Improving a minibinder against mRNA interferase

The target was mRNA interferase from Deltaproteobacteria bacterium.

Target sequence: MAGSSTAVARPRRGDVWLVALDPTVGSEIRKTRPAVIVQNDHSNRTASTTIVAPVTSRARSRLYPNEAFVRAGEGGCRLDSIVLARQIRCVDHARLVRRLGKLRPLTLAAVDRALLITLGLIDL

Starting binder sequence: MAKELLKELWNEVKNEKNPTLFEVEQYANVFKAFAKRYGGFAKEAKKILLKLLKQYKDSDSKKIIEKAIKAIQ

In silico complex, binder last:
Amino acid sequence: MAGSSTAVARPRRGDVWLVALDPTVGSEIRKTRPAVIVQNDHSNRTASTTIVAPVTSRARSRLYPNEAFVRAGEGGCRLDSIVLARQIRCVDHARLVRRLGKLRPLTLAAVDRALLITLGLIDL
Amino acid sequence: MAKELLKELWNEVKNEKNPTLFEVEQYANVFKAFAKRYGGFAKEAKKILLKLLKQYKDSDSKKIIEKAIKAIQ
């Protein structure tokens, strides 16, 4: 039995969910859009919040070090996309609209690298 | 365990047919990052990059992988 029909499905790390990000302030990424769940699964199971890294369509010919590439079709993303590790955000589960899919292990590892760089845990 | 994760990532990457240069660069960066963050896995990450160097035939992919190998020392 895949998905949720009667109970709130819990996010799992590496999932891509449609997430309502508004309201926001300033340069914070807006709208309802795909985002990768990056919080650990123990916390995903027990907390009322999770942590997401938003996804946006790729508009540039090069990838910045704090970004990860997602191929069109992966995780339910319709276009070649990038994960914006710099825009990670704690969100209440109420902001989670629906699950779109799941990243492949290599893609999630690329997100992990982007997070480490963003948080200053590894050098470029 | 980080060793098991590297094995899983290698199995995924070795089976990817016709990756784009963006994807090759992402693979190189992932294995380089493991080596730099976790010094105890530099040897294993370097072995994977050497396998990718043999697997890819095009000049641009080879240059990307060679650069990552050099960065690990």
């Amino acid at each position: 039995m895949a998905g949720s029909s009667t109970a709130v499905a819990r996010p799992r790390r590496g999932d891509v969910w449609l997430v309502a990000l508004d309201p926001t302030v300033g340069s914070e990424i807006r709208k309802t859009r795909p985002a990768v769940i990056v919080q650990n699964d123990h916390s995903n199971r027990t907390a009322s919040t999770t942590i997401v890294a938003p996804v946006t369509s790729r508009a540039r010919s090069r990838l910045y070090p704090n970004e990860a590439f997602v191929r069109a079709g992966e995780g339910g993303c319709r276009l070649d996309s990038i994960v914006l590790a710099r825009q990670i955000r704690c969100v209440d589960h109420a902001r989670l609209v629906r699950r779109l899919g799941k990243l492949r292990p290599l893609t999630l590892a690329a997100v992990d690298r982007a997070l480490l760089i963003t948080l200053g845990l590894i050098d470029l | 365990m980080a060793k098991e994760l590297l094995k899983e990532l290698w199995n995924e990457v070795k089976n990817e047919k016709n990756p784009t240069l963006f994807e090759v660069e992402q693979y190189a960066n992932v294995f380089k990052a493991f080596a730099k963050r976790y010094g105890g896995f530099a040897k294993e990450a370097k072995k994977i990059l050497l396998k990718l160097l043999k697997q890819y035939k095009d000049s641009d992919s080879k240059k990307i992988i060679e650069k990552a190998i050099k960065a690990i020392q």

Every structure described here, like every gain, loss or lack of change in binding, was estimated by computation rather than measured.

Design 1. With the starting binder as the baseline, Q26N shortened a glutamine in binder helix 2. Q26 had hydrogen-bonded to the backbone of target F69, in a strand, and packed against both F69 and the target's helical A110. The variant was predicted to be affinity-lowering. It could not be placed reliably on the target, so its contacts were unknown. Asparagine keeps the amide but is one methylene shorter, and reach may have mattered here. The baseline was kept.

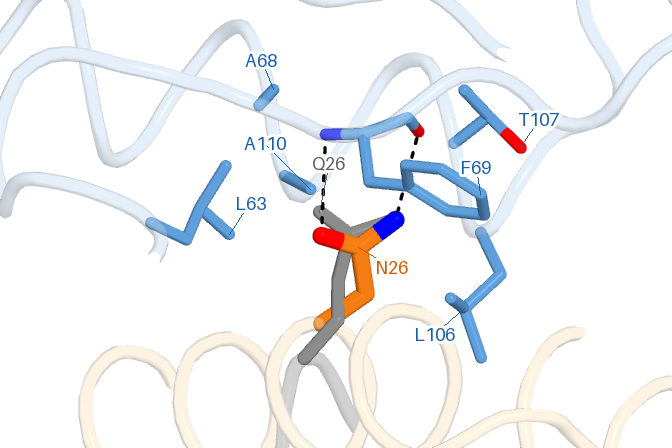
Binder mutation Q26N near target A68, F69, L106 and A110, with the old side chain in gray, the new one in orange and target residues in blue. The close-ups each come from a single predicted structure, whose polar contacts are dashed; the description keeps to bonds found in a majority of the models.

Design 2. V30D put a carboxylate in binder helix 2, where valine had rested against target A109 and A110. Assessed against the target, the variant showed a computed loss in affinity. No dependable bound structure emerged. These alanines offer a nonpolar surface, and burying a charge against them would probably cost hydration with little in return. Valine stayed.

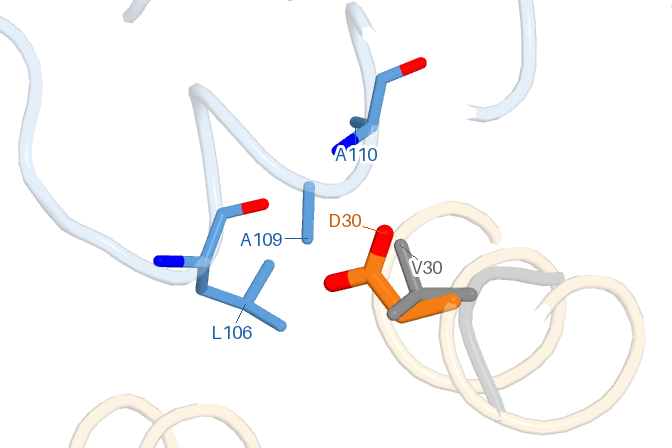
Binder mutation V30D, overlaid on the earlier design's pose, with target L106, A109 and A110.

Design 3. E16L replaced a binder loop glutamate that had formed salt bridges with target R71 and R104. Here, predicted binding was essentially unaffected. Leucine only grazed target R104 and L106, while binder Y27 gained a hydrogen bond to R104 and binder F31 came against L106. Those contacts may have offset the lost salt bridges, or the bridges may have been worth little, as is common near solvent. The mutation was not carried forward.

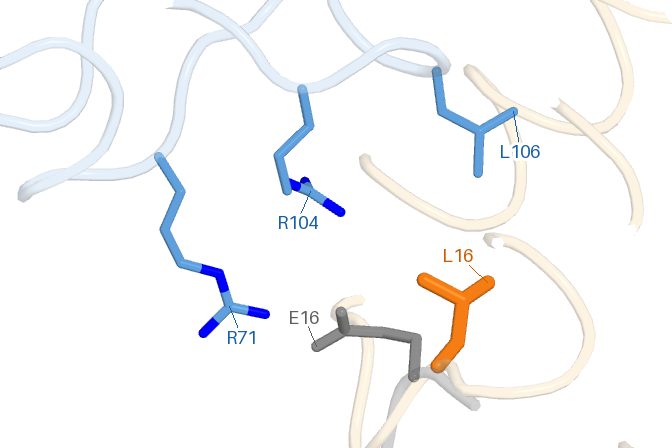
Binder mutation E16L with target R71, R104 and L106.

Design 4. Y27M exchanged a tyrosine in binder helix 2 that had leaned on target L106. This mutation was expected to strengthen the complex greatly. Methionine lay against the same leucine, and binder E12 gained packing against target R104. With the partner unchanged, the likely explanation was fit: a flexible, nonpolar side chain may settle around L106 more easily than a rigid ring bearing a hydroxyl. Y27M became part of the baseline.

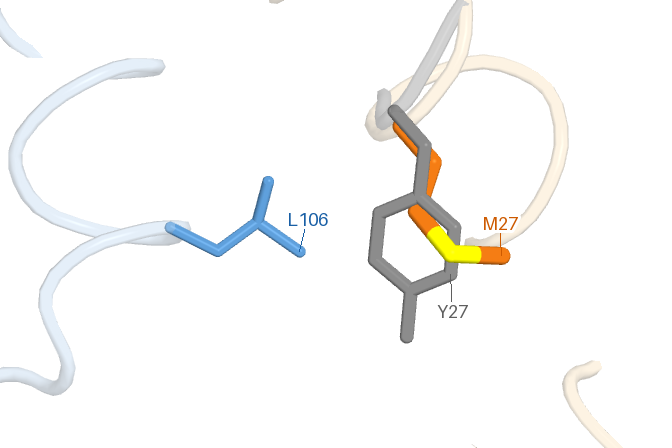
Binder mutation Y27M beside target L106.

Design 5. Q26N was made on the Y27M baseline, where glutamine still bonded to the backbone of target F69 and touched F69 and A110. The variant was predicted to be strongly affinity-lowering. Asparagine retained these contacts, while binder E23 gained packing on target R71 and binder R37 lost it on target L116. The local contacts did not explain so large a drop, although holding the same bond with a shorter side chain could have strained the interface. The baseline did not change.

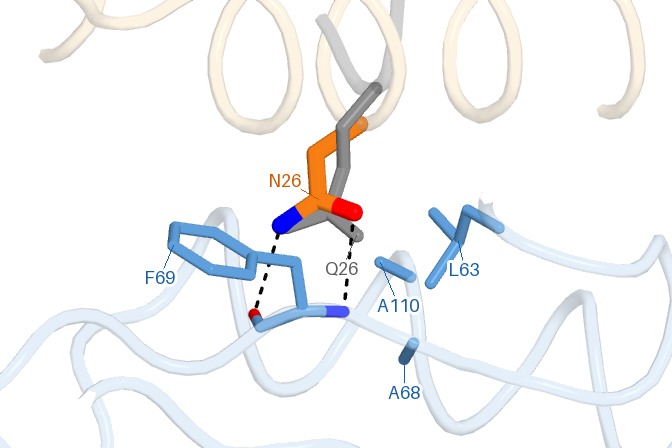
Binder mutation Q26N with target L63, A68, F69 and A110.

Design 6. F22L and G39P were introduced together. F22, in binder helix 2, had lain against target loop residues R58 and S61, whereas G39, in a binder loop, had no lasting contact with the target. The pair gave a computed gain in affinity. L22 now packed against target L63 and F69, P39 made no stable contact, and binder R37 lost its packing on target L116. Leucine may have found better-matched, hydrophobic partners, and proline may have stiffened the loop, but their contributions could not be separated. Both joined Y27M in the baseline.

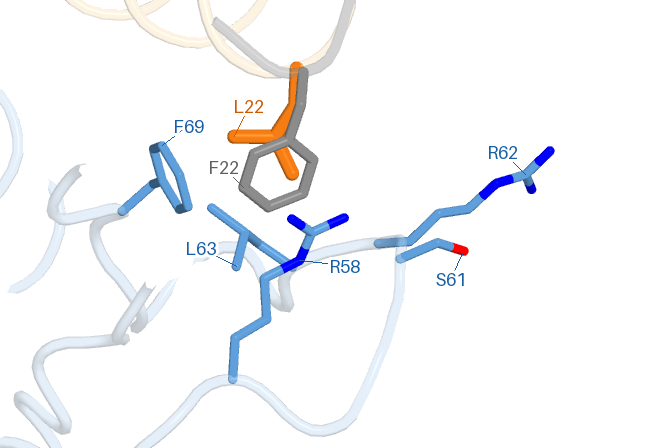
Binder mutation F22L among target R58, S61, R62, L63 and F69.

Design 7. Q26N was applied to this updated baseline, again replacing the glutamine that bridged target F69 and A110. Here, modelled binding was sharply diminished. Asparagine preserved the backbone hydrogen bond and the packing. Binder L22, E25 and E23 picked up contacts with target R62, L63 and R71, respectively, but binder M27 came away from target L106. One reading is that the shorter side chain drew helix 2 toward the target's loops at the expense of hydrophobic packing. Glutamine was retained.

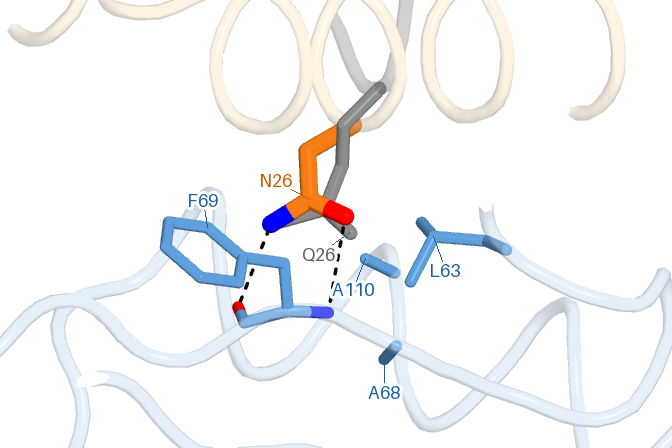
Binder mutation Q26N beside target L63, A68, F69 and A110.

Design 8. E23K reversed the charge of a residue in binder helix 2 that had touched target F69 and formed a salt bridge with target R71. The mutation was expected to weaken the complex greatly. Lysine placed its positive charge close to R71. The salt bridge from binder E16 to target R104 also disappeared, as did a hydrogen bond that binder K36 had made to the backbone of target D123. Turning attraction into repulsion probably unsettled the interface well beyond this position. The baseline stood.

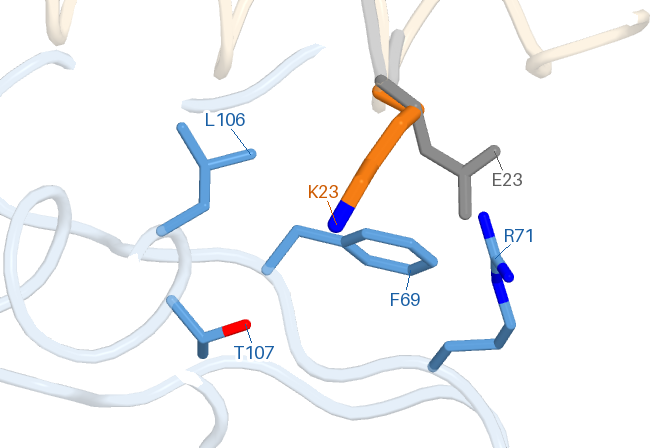
Binder mutation E23K with target F69, R71, L106 and T107.

Design 9. V30M and K36N both altered binder helix 2. In the baseline, V30 nestled against target L106, A109 and A110, and K36 bonded to the backbone of target D123. The variant was predicted to be strongly affinity-lowering, and its position on the target was too uncertain for contacts to be read. Methionine may have crowded a space suited to valine, and asparagine may have fallen short of D123, but neither could be blamed alone. Neither was kept.

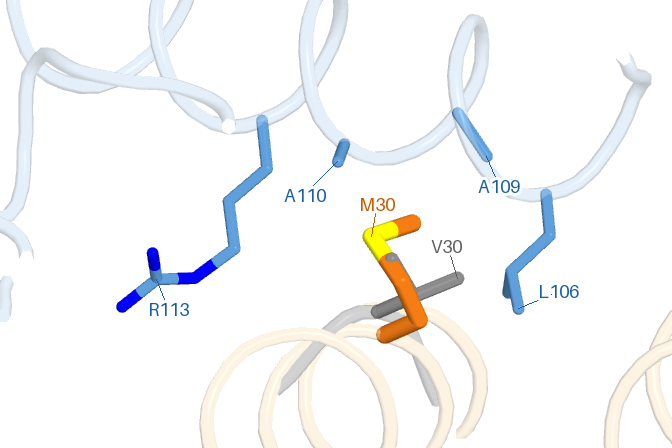
Binder mutation V30M with target L106, A109, A110 and R113.

Design 10. V13W enlarged a valine in binder helix 1 that had contacted target L106. Assessed against the target, it showed a predicted loss in affinity. Tryptophan still reached L106, but binder E8 parted from target P105 and binder L9 from target A109. The bulky indole probably pushed helix 1 away from the target helix, preserving its own contact at its neighbors' expense. The baseline kept valine.

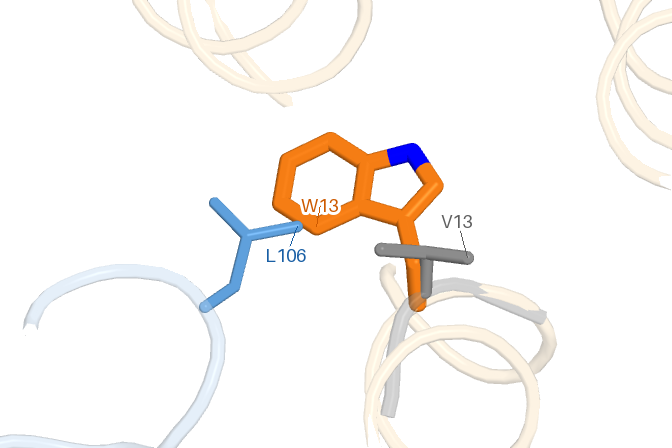
Binder mutation V13W next to target L106.

Design 11. Q26E changed the amide to a carboxylate of similar length at the binder position that bonded to the backbone of target F69 and packed against F69 and A110. Here, predicted binding was diminished. Glutamate kept those contacts, and binder R37 regained packing on target L116, so the contacts alone did not account for the result. A charged group is costlier to remove from water and, unlike an amide, a carboxylate cannot donate a hydrogen bond. Together with Q26N, this suggested that both length and neutrality mattered. The mutation was dropped.

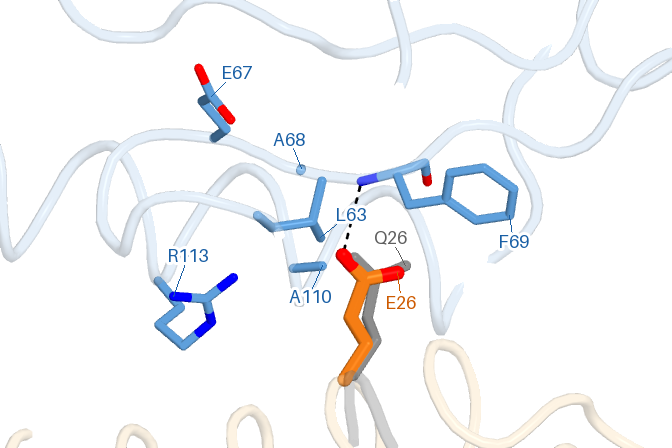
Binder mutation Q26E among target L63, E67, A68, F69, A110 and R113.

Design 12. L22S put a small polar residue in place of the binder leucine that had covered target L63 and F69. It was expected to weaken the complex. Serine gave up that packing and hydrogen-bonded to target R58, while binder K36 lost its bond to the backbone of target D123. The new polar contact apparently could not repay the loss of hydrophobic burial. Leucine remained in the baseline.

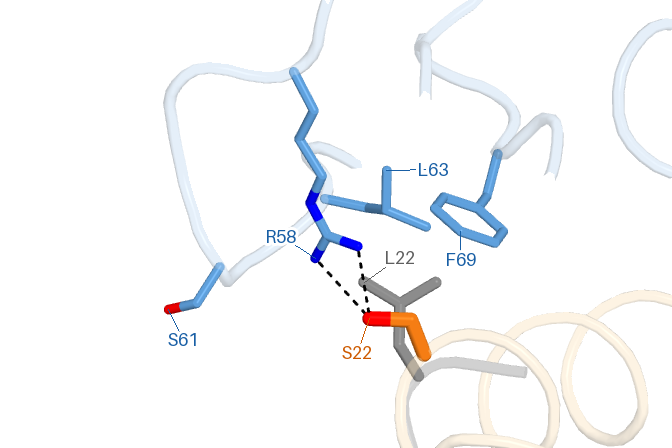
Binder mutation L22S with target R58, S61, L63 and F69.

Design 13. R37M replaced an arginine in binder helix 2 that by now only brushed target L116. The variant was predicted to be affinity-enhancing. Methionine packed against both L116, in the target helix, and I122, in the following loop. These aliphatic residues probably suited a long, nonpolar side chain better than one ending in a charge that prefers water. R37M was added to Y27M, F22L and G39P to form the new baseline.

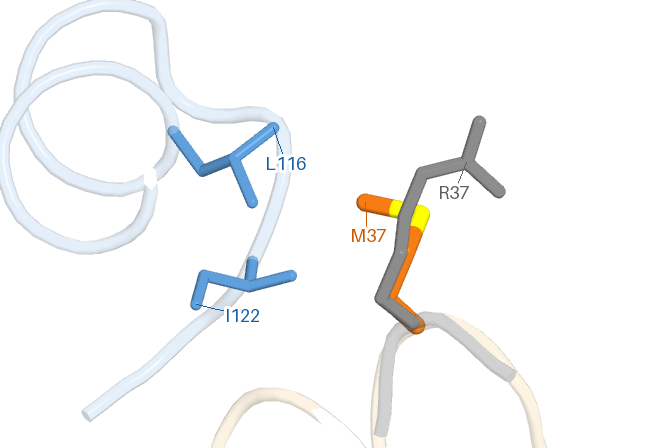
Binder mutation R37M beside target L116 and I122.

Design 14. Q26N was made on the baseline carrying M37, in which glutamine had the same backbone bond to target F69 and packing against F69 and A110. The computed result was a large loss in affinity. Asparagine again held these contacts. Binder L22 also met target R62, and binder E23 gained packing on target R71 and a salt bridge with target R104. The added contacts may have reflected a shifted, less favorable fit, a reminder that more contacts need not mean better predicted binding. The baseline was unchanged.

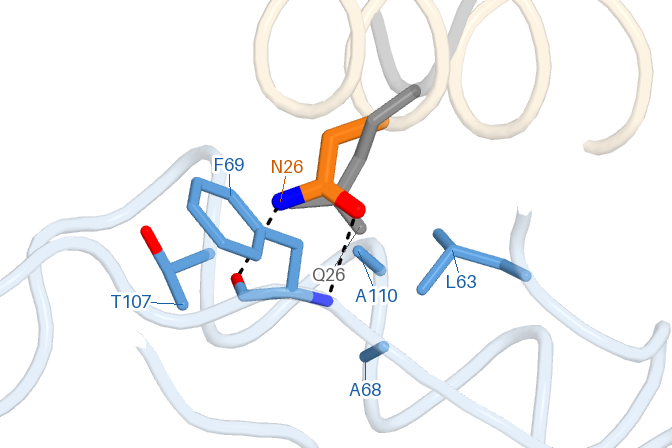
Binder mutation Q26N with target L63, A68, F69, T107 and A110.

Design 15. E16D shortened the acidic binder loop residue that had paired with target R71 and R104. Here, modelled binding was about the same. Aspartate kept the salt bridge to R71 but not the one to R104. As leucine had also been tolerated on the starting binder, this position probably contributed little net binding energy. The baseline retained glutamate.

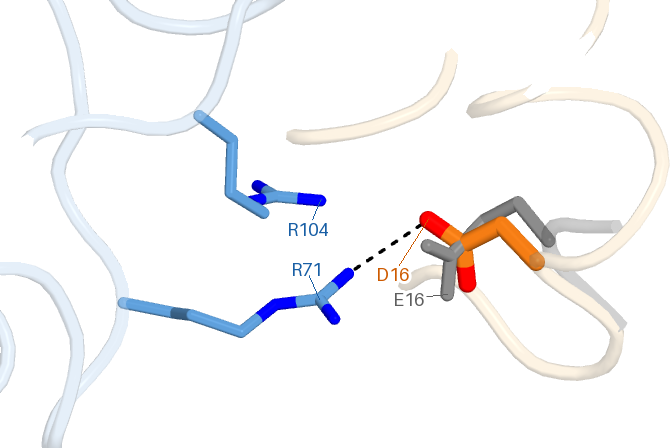
Binder mutation E16D with target R71 and R104.

Design 16. E23A cut back the binder glutamate that had lain against target F69 and paired with target R71. The mutation was expected to weaken the complex. Alanine made no persistent target contact, and binder K36 lost a hydrogen bond to the backbone of target L124. Because alanine introduces no repulsion, the result suggested that glutamate was useful in itself, and that the larger drop with lysine had included an extra penalty for like charges. E23 stayed.

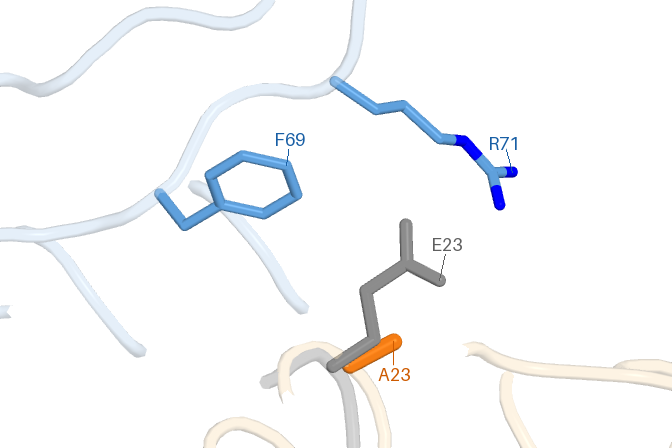
Binder mutation E23A near target F69 and R71.

Design 17. L21F was combined with E23A in binder helix 2. L21 had made no regular contact with the target, while E23 had engaged target F69 and R71. The variant was predicted to be strongly affinity-lowering. Neither new residue held a target contact. Binder F34 gained packing on target A109, but binder L9, V13 and K36 lost their respective contacts with target A109, L106 and D123. Since E23A alone had cost less on the same baseline, L21F seemed to add to the damage, perhaps by altering how the binder's helices sat together. Both were discarded.

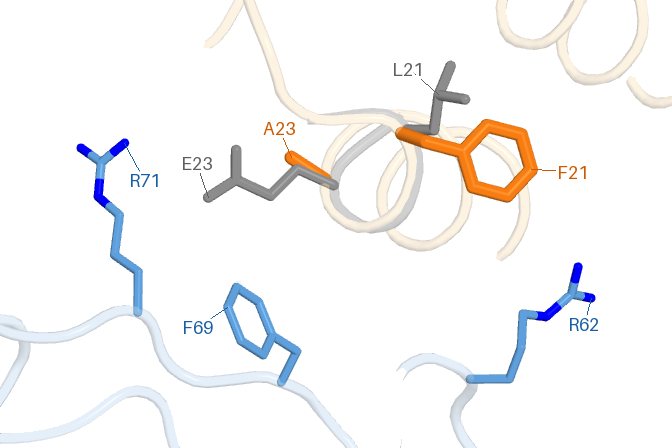
Binder mutations E23A and L21F with target R62, F69 and R71.

Design 18. T20P and A33T were made together. T20, in a binder loop, had no consistent target contact, and A33, in binder helix 2, had rested against target R113. The pair gave no appreciable change in computed affinity. Proline touched target R71, and threonine added a hydrogen bond to R113 while keeping the packing. Binder E23 gained a salt bridge to target R104 but came near the like-charged target E74, and binder F34 met target A109. Meanwhile, binder L9, V13 and E16 lost their respective contacts with target A109, L106 and R104. Gains and losses may have cancelled, and neither mutation was adopted.

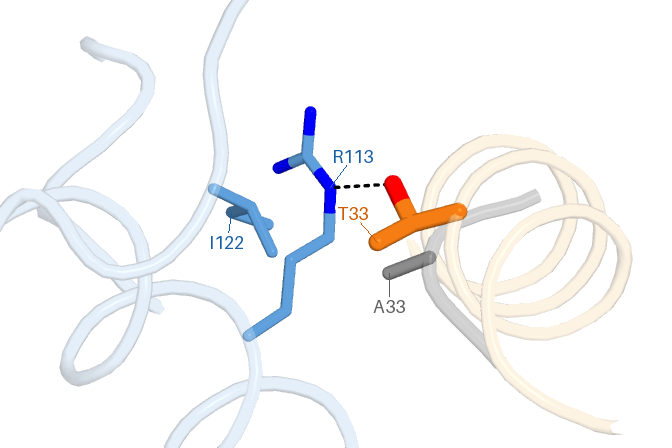
Binder mutation A33T with target R113 and I122.

The best binder overall was design 13, carrying F22L, Y27M, R37M and G39P. It was predicted to bind far better than the starting binder, and its interface was modelled with confidence.

Final binder sequence: MAKELLKELWNEVKNEKNPTLLEVEQMANVFKAFAKMYPGFAKEAKKILLKLLKQYKDSDSKKIIEKAIKAIQ

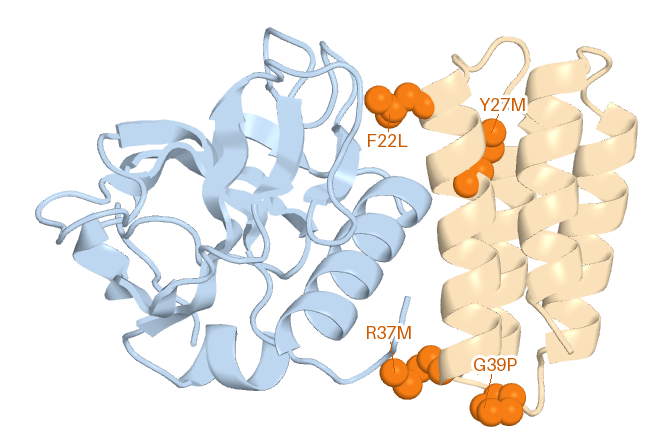
The whole final complex, with the target in pale blue, the binder in pale orange and the side chains changed by F22L, Y27M, R37M and G39P as orange spheres.

The predictions favored a binder that covered the target's helical P105, L106, A109 and A110 with nonpolar side chains of modest size: L9 and V13 from helix 1, and M27 and V30 from helix 2. Methionine in place of tyrosine at binder position 27 gave the largest predicted gain. Hydrophobic side chains were also favored on either side of this patch, with methionine at binder position 37 against target L116 and I122, and leucine at position 22 against target L63 and F69. Leucine outperformed serine there, although its advantage over phenylalanine was seen only alongside G39P.

Among the binder's polar residues, the predictions favored glutamine at position 26, long and neutral, for the backbone of target F69, and glutamate at position 23 opposite target R71. Binder position 16 was tolerant despite its salt bridges. The predictions argued against asparagine or glutamate at binder position 26, lysine or alanine at 23, a bulky ring at 13 and an acidic residue at 30, as well as the pairings of V30M with K36N and L21F with E23A.